Designing a minibinder against FAD assembly factor SdhE

The target is FAD assembly factor SdhE from Pseudomonadota.

Target sequence: MTGTTRSSEGLSPRRRRLLFRAWRRGTRELDLITGRFADATIDTLSEDELDAFETLCERADLDLYGWLTGSTPVPPEYDTPLYRRIAAFNHAKDAE

Starting binder sequence: MSREELEERLRYRKQNRKEAREFYKEMGDEEKSRDFERVFKRDLREFLKKYGLSEKVFEEVLQ

In silico complex, binder last:
């Protein structure tokens, strides 16, 4: 069961894999955070941003969720511009 | 967390694993399939440890 609202048609294999991965986390709450961001941005992320997003998706669900919700501090090595985009996107969605 | 919520979370993880295995097989991407499995197992162990569930449950989920 996925929550994605976009087609993967026309995406490179790399972007398709990342979109898929962003919606297949261990909890629905984390799916919504990373998956919604991926739905909105996957077709326009730069190569550096794709590198960062792939790296974040390899982190443990509990760690990533704690960072993105602000309950634990993000380590400096993961505090990238891409990470900040995801966190900002998630806060905007929470306000709605 | 209730027993019903724990079981639902385990079913959710198990279903996502099945979908990922099919997806990476169709993509022909064994490297990403192995990466997904590694992360899945690590995250599952952390979940089981947090809620005091045994290694037996770990093996059951992987079946």
């Amino acid at each position: 069961m996925t929550g994605t609202t976009r087609s993967s048609e026309g995406l490179s294999p790399r972007r398709r894999r990342l979109l898929f991965r962003a919606w297949r986390r261990g909890t629905r709450e984390l799916d919504l955070i990373t998956g919604r961001f991926a739905d909105a941005t996957i077709d326009t992320l730069s190569e550096d941003e794709l590198d960062a997003f792939e790296t974040l998706c390899e982190r443990a669900d509990l760690d990533l969720y704690g960072w993105l919700t602000g309950s634990t501090p993000v380590p400096p090595e993961y505090d990238t511009p891409l990470y900040r985009r995801i966190a900002a996107f998630n806060h905007a969605k929470d306000a709605e | 967390m209730s027993r019903e919520e724990l079981e639902e979370r385990l079913r959710y993880r198990k279903q996502n694993r099945k979908e990922a295995r099919e997806f990476y097989k169709e993509m022909g991407d064994e490297e990403k399939s192995r990466d997904f499995e590694r992360v899945f197992k690590r995250d599952l162990r952390e979940f089981l440890k947090k809620y005091g569930l045994s290694e037996k449950v770990f093996e059951e989920v992987l079946q």

Every structure and every effect on binding described here comes from computation, not from experiment.

1. Would D35N make the binder better? Probably not; predicted binding looks unchanged. Asp35, in the binder's second helix, lies near the target's Glu58, which is also negative. Neutral Asn removes that pairing and only grazes Glu58, so the repulsion seems to cost little. The starting design remains the template, the best design so far, on which each new mutation is made.

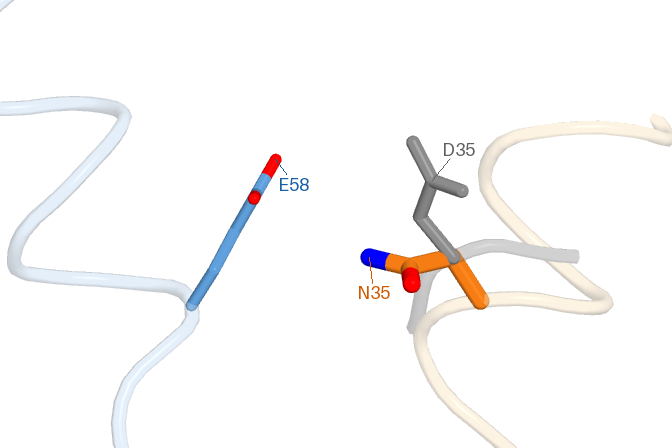
D35N beside target Glu58, with the old side chain in gray, the new one in orange and the target in blue. Throughout, dashed lines are the polar contacts of just the one model drawn; the discussion ignores those that don't recur across predictions.

2. Does R13H make the binder–target association less stable? Yes, the predicted association weakens. Arg13, in the binder's first helix, rests against target Gly26 and forms a salt bridge with target Asp61. His keeps the Gly26 contact and hydrogen-bonds to its backbone, but loses the bridge. A shorter, mostly neutral side chain is probably a poor partner for the aspartate.

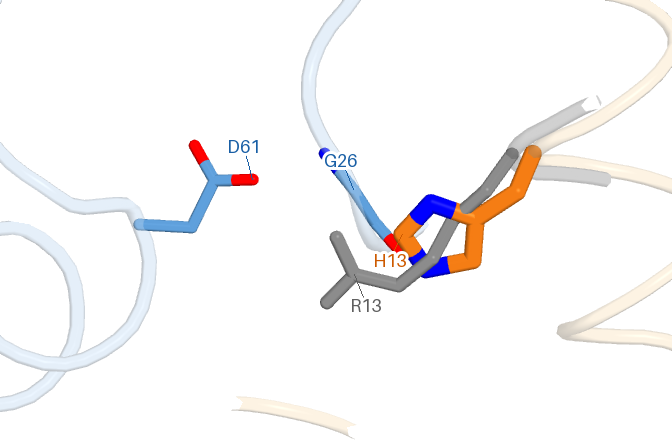
R13H with target Gly26 and Asp61.

3. Is R42L an upgrade? No, it is predicted to be more of a sidegrade, and it is not kept. Arg42, in the binder's second helix, hydrogen-bonds to the backbone of target Glu58 and lies against Ala60. Leu makes no lasting contact. Binder Arg13 also loses its bridge to target Asp61, and binder Tyr24 its contact with target Arg17. The contacts do not explain why these losses are tolerated.

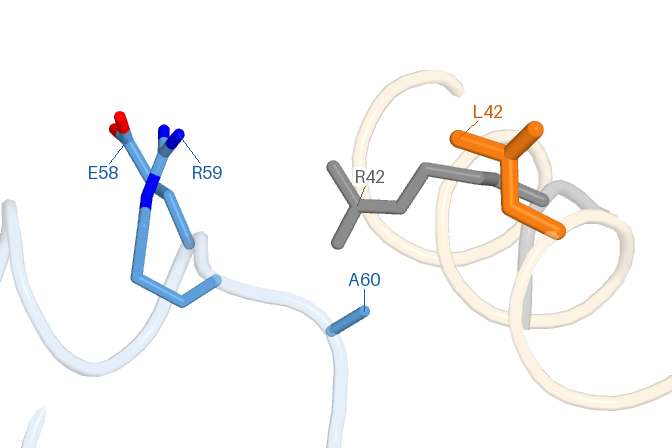
R42L with target Glu58, Arg59 and Ala60.

4. How does M27W affect binding to the target? Unfavourably: modelled binding suffers. Met27, in the binder's first helix, sits against target Pro13, whereas Trp cannot be placed with any certainty. A flexible chain may fit here more easily than a bulky, rigid ring system.

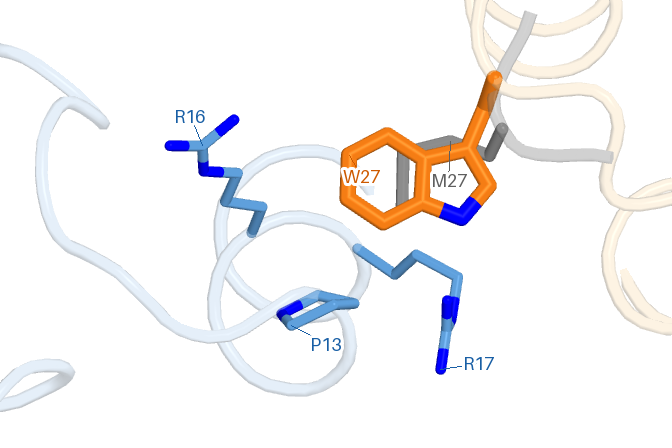
M27W with target Pro13, Arg16 and Arg17.

5. Would R13Y make the binder better? Probably not; it looks worse in the prediction. Tyr still leans on target Gly26, but has no positive charge to offer target Asp61. As with His, the missing salt bridge is the likely cause.

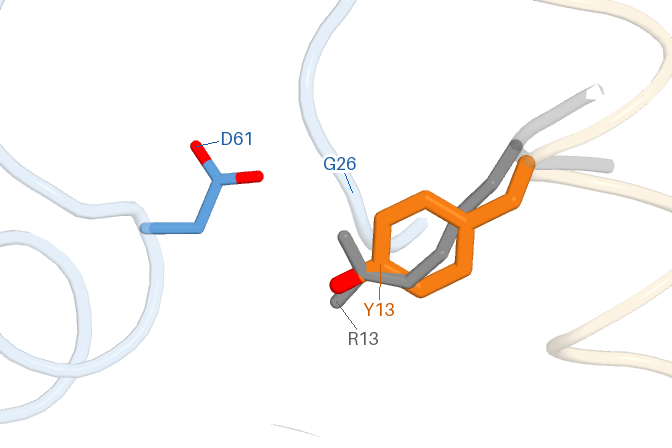
R13Y with target Gly26 and Asp61.

6. Does V39N make the association less stable? No, it is predicted to become far more stable, and this design becomes the template. Val39, in the binder's second helix, packs against target Glu58, while Asn only brushes Glu58 and target Arg21. An amide can hydrogen-bond with such charged neighbours, but these faint contacts do not explain so large a gain.

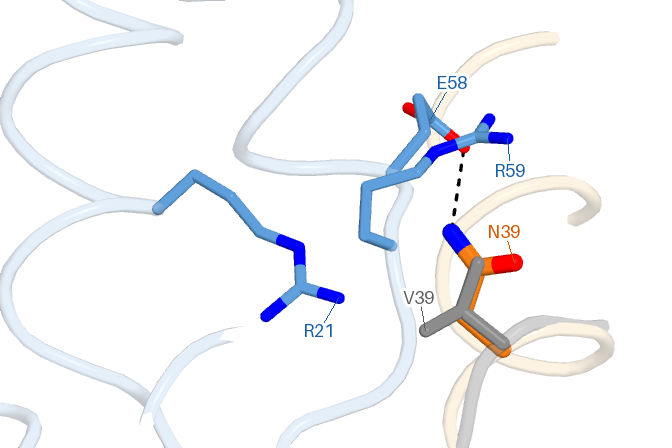
V39N with target Arg21, Glu58 and Arg59.

7. Is F36W an upgrade? No, the computed result is a sidegrade, so Phe stays. Phe36, in the binder's second helix, lies against target Arg21, and Trp does the same, while binder Asp35 is no longer close to target Glu58. Either aromatic face seems to serve the arginine, with no evident reward for the larger one.

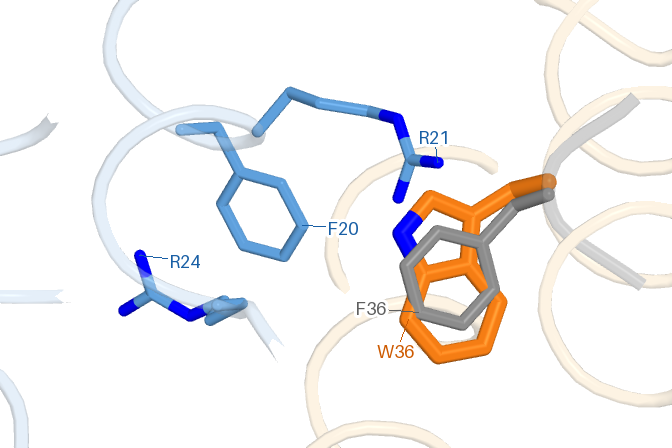
F36W with target Phe20, Arg21 and Arg24.

8. What does E46L do to binding? The effect is favourable: predicted binding improves, and the mutation joins the template. Glu46, in the binder's second helix, sits near the target's negative Asp63. Leu drops the charge and lightly touches target Ala60 and Leu62, and binder Asp35 again ends up away from target Glu58. Less repulsion may contribute, along with the particular fit of leucine.

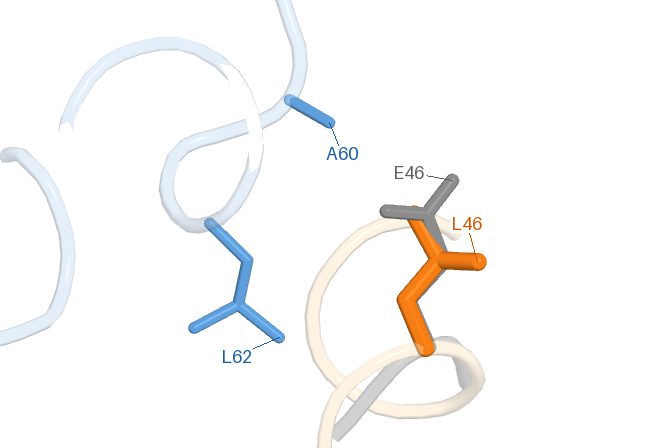
E46L with target Ala60 and Leu62.

9. Would E19V make the binder better? Probably not; modelled binding is worse. Glu19, in the binder's first helix, forms a salt bridge with target Arg24. Val instead packs against Arg24 and target Phe20, which apparently does not repay the lost charge pair. Valine is also less comfortable in a helix.

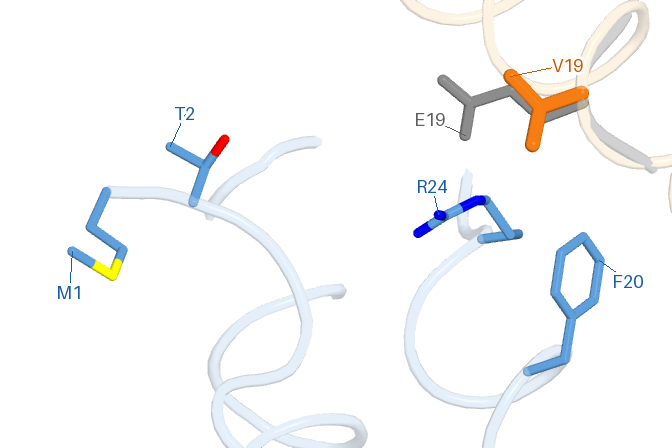
E19V with target Met1, Thr2, Phe20 and Arg24.

10. Does L46I make the association less stable? Yes, it is predicted to be far less stable. Binder Leu46 only skims target Ala60 and Leu62, whereas Ile settles against Leu62, so the contacts alone do not account for the drop. Isoleucine branches next to the backbone, which may suit this helical position poorly.

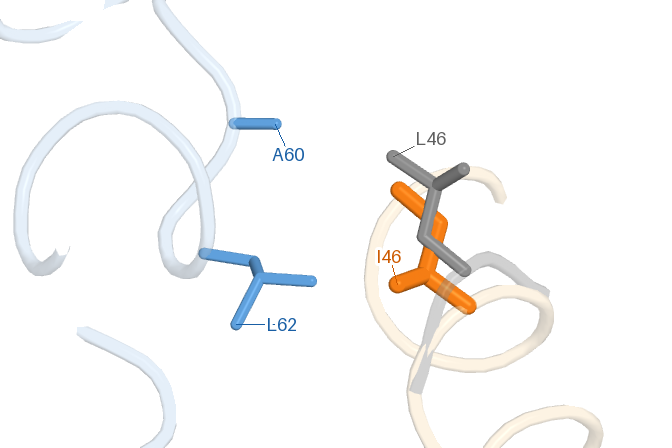
L46I with target Ala60 and Leu62.

11. Is R42H an upgrade? No, a predicted downgrade. In this template, binder Arg42 hydrogen-bonds to the backbones of target Glu58 and Arg59 and rests on Ala60. His retains only a glancing contact with Ala60. The lost bonds may matter, but Leu gave up backbone bonding without penalty on the earlier template, so that explanation is incomplete.

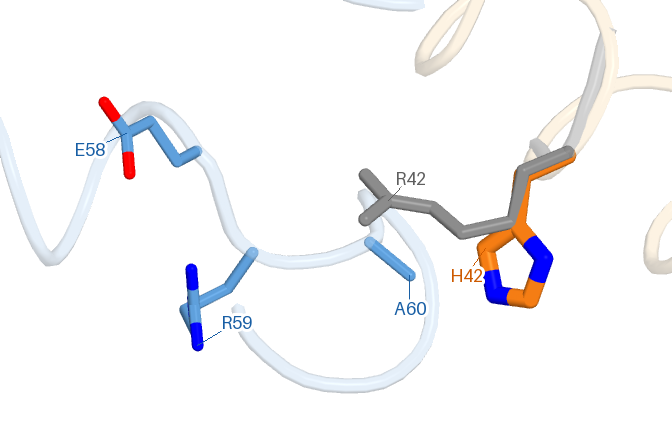
R42H with target Glu58, Arg59 and Ala60.

12. What is the effect of N39F on binding? Neutral: computed binding is essentially unaltered, and Asn stays. In this comparison binder Asn39 hydrogen-bonds to target Glu58, and Phe packs against that residue instead. The hydrogen bond therefore appears dispensable.

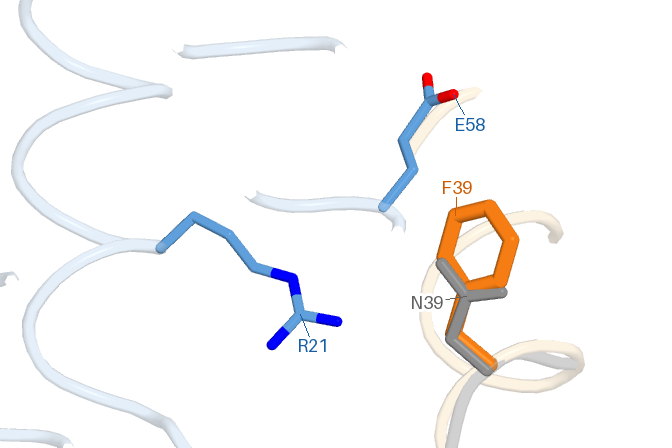
N39F with target Arg21 and Glu58.

13. Would D43N make the binder better? Probably, yes; predicted binding improves, and the template takes on the mutation. Asp43, in the binder's second helix, touches target Ala60 and Asp61 and hydrogen-bonds to the Asp61 backbone, placing like charges together. Asn stays against Asp61 and bonds to the backbone of target Arg25. Binder Arg13 and Asn16 also gain hydrogen bonds to target Thr27 and Asp31, respectively. The benefit plausibly comes from shedding the charge while keeping a small polar group.

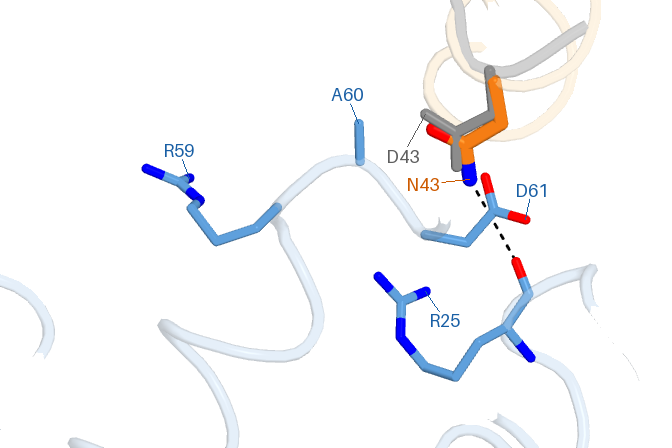
D43N with target Arg25, Arg59, Ala60 and Asp61.

14. Does R13Y, made on this newer template, leave the association less stable? Yes, far less stable by prediction. Tyr keeps the contact with target Gly26 but loses both the Asp61 salt bridge and the Thr27 hydrogen bond. Hydrogen bonds from binder Asn16, Asn39, Arg42 and Asn43 change as well. The penalty exceeds that in round 5, perhaps because Arg13 now supports a wider polar network.

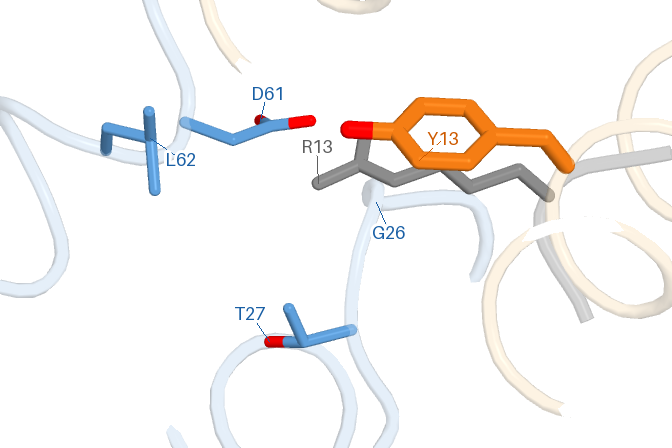
R13Y with target Gly26, Thr27, Asp61 and Leu62.

15. Is F36L an upgrade? No, it is predicted to be a large downgrade. Binder Phe36 lies against target Arg21, while Leu finds no consistent partner. Among other shifts, binder Met27 leaves target Pro13, and binder Asn16 and Asn43 trade their bonds to target Asp31 and Arg25 for other contacts. Since Trp was tolerated, the position seems to need an aromatic ring, which can pair with arginine's flat, charged end.

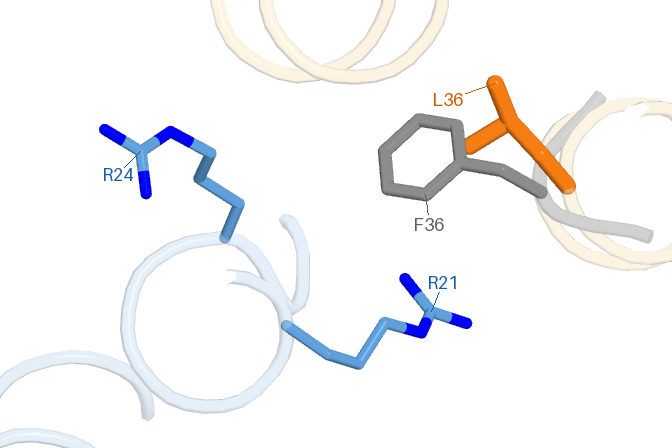
F36L with target Arg21 and Arg24.

16. How does N39I affect binding? Hardly at all in the model, so the template stands. Binder Asn39 here just grazes target Arg21 and Glu58. Ile packs against Glu58, and binder Arg13 loses its bond to target Thr27. With both Ile and Phe matching Asn, polarity alone cannot explain the gain over Val.

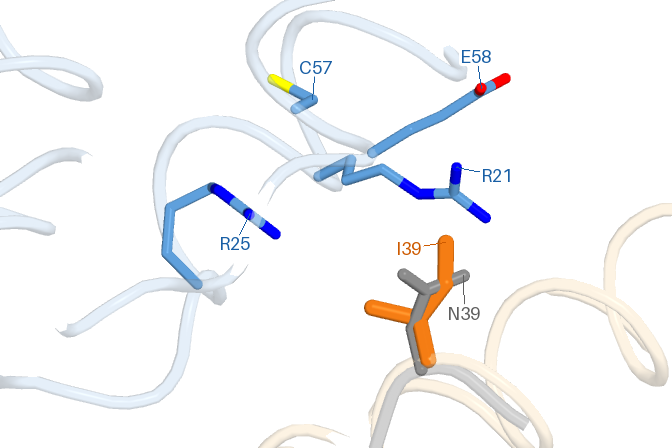
N39I with target Arg21, Arg25, Cys57 and Glu58.

17. Would R9K make the binder better? Probably not; predicted binding looks the same, and Arg stays. Arg9, in the binder's first helix, has no persistent contact with the target, and Lys scarcely reaches target Glu29. Exchanging one positive side chain for another at this fringe seems to matter little.

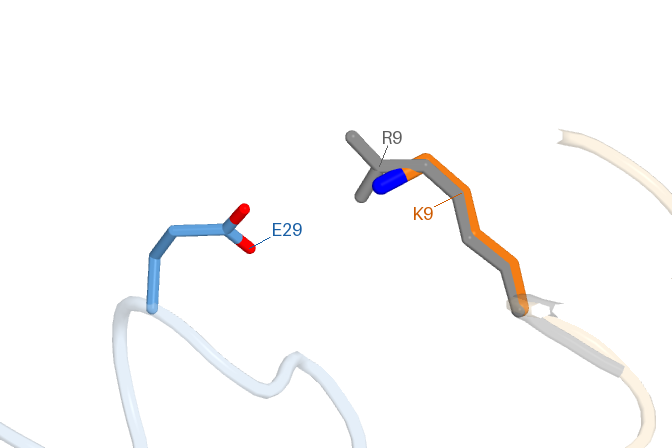
R9K with target Glu29.

The best design overall carries V39N, E46L and D43N. It is predicted to bind far better than the starting design, and its interface is modelled with confidence.

Final binder sequence: MSREELEERLRYRKQNRKEAREFYKEMGDEEKSRDFERNFKRNLRLFLKKYGLSEKVFEEVLQ

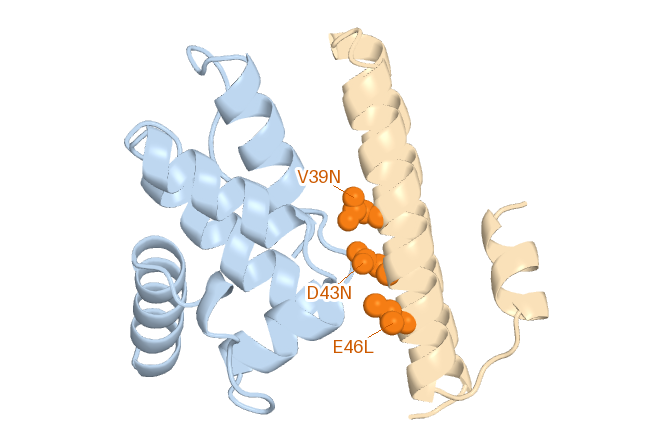
The whole final complex, with the target in pale blue, the binder in pale orange and the side chains changed by V39N, D43N and E46L as orange spheres.

What, then, does SdhE want from a binder? The predictions favour charges that complement its own: Arg at binder position 13 for target Asp61, and Glu at 19 for target Arg24. They favour an aromatic ring at 36 against target Arg21, and flexible Met over Trp at 27 against target Pro13. Near the target's acidic Asp61 and Asp63 they prefer neutral side chains, Asn at 43 and Leu at 46. At 39, Asn does far better than Val, and Phe and Ile match it, for reasons that remain unclear.

In the final model, binder Tyr12 and Asn16 hydrogen-bond to target Asp31, binder Ala20, Phe23 and Tyr24 gather around target Phe20, and binder Asp29 pairs with target Arg17, though no round tests these positions. The predictions argue against giving up the salt bridges at binder positions 13 and 19, removing the ring at 36, placing acids at 43 or 46, and using His at 42 or Ile at 46.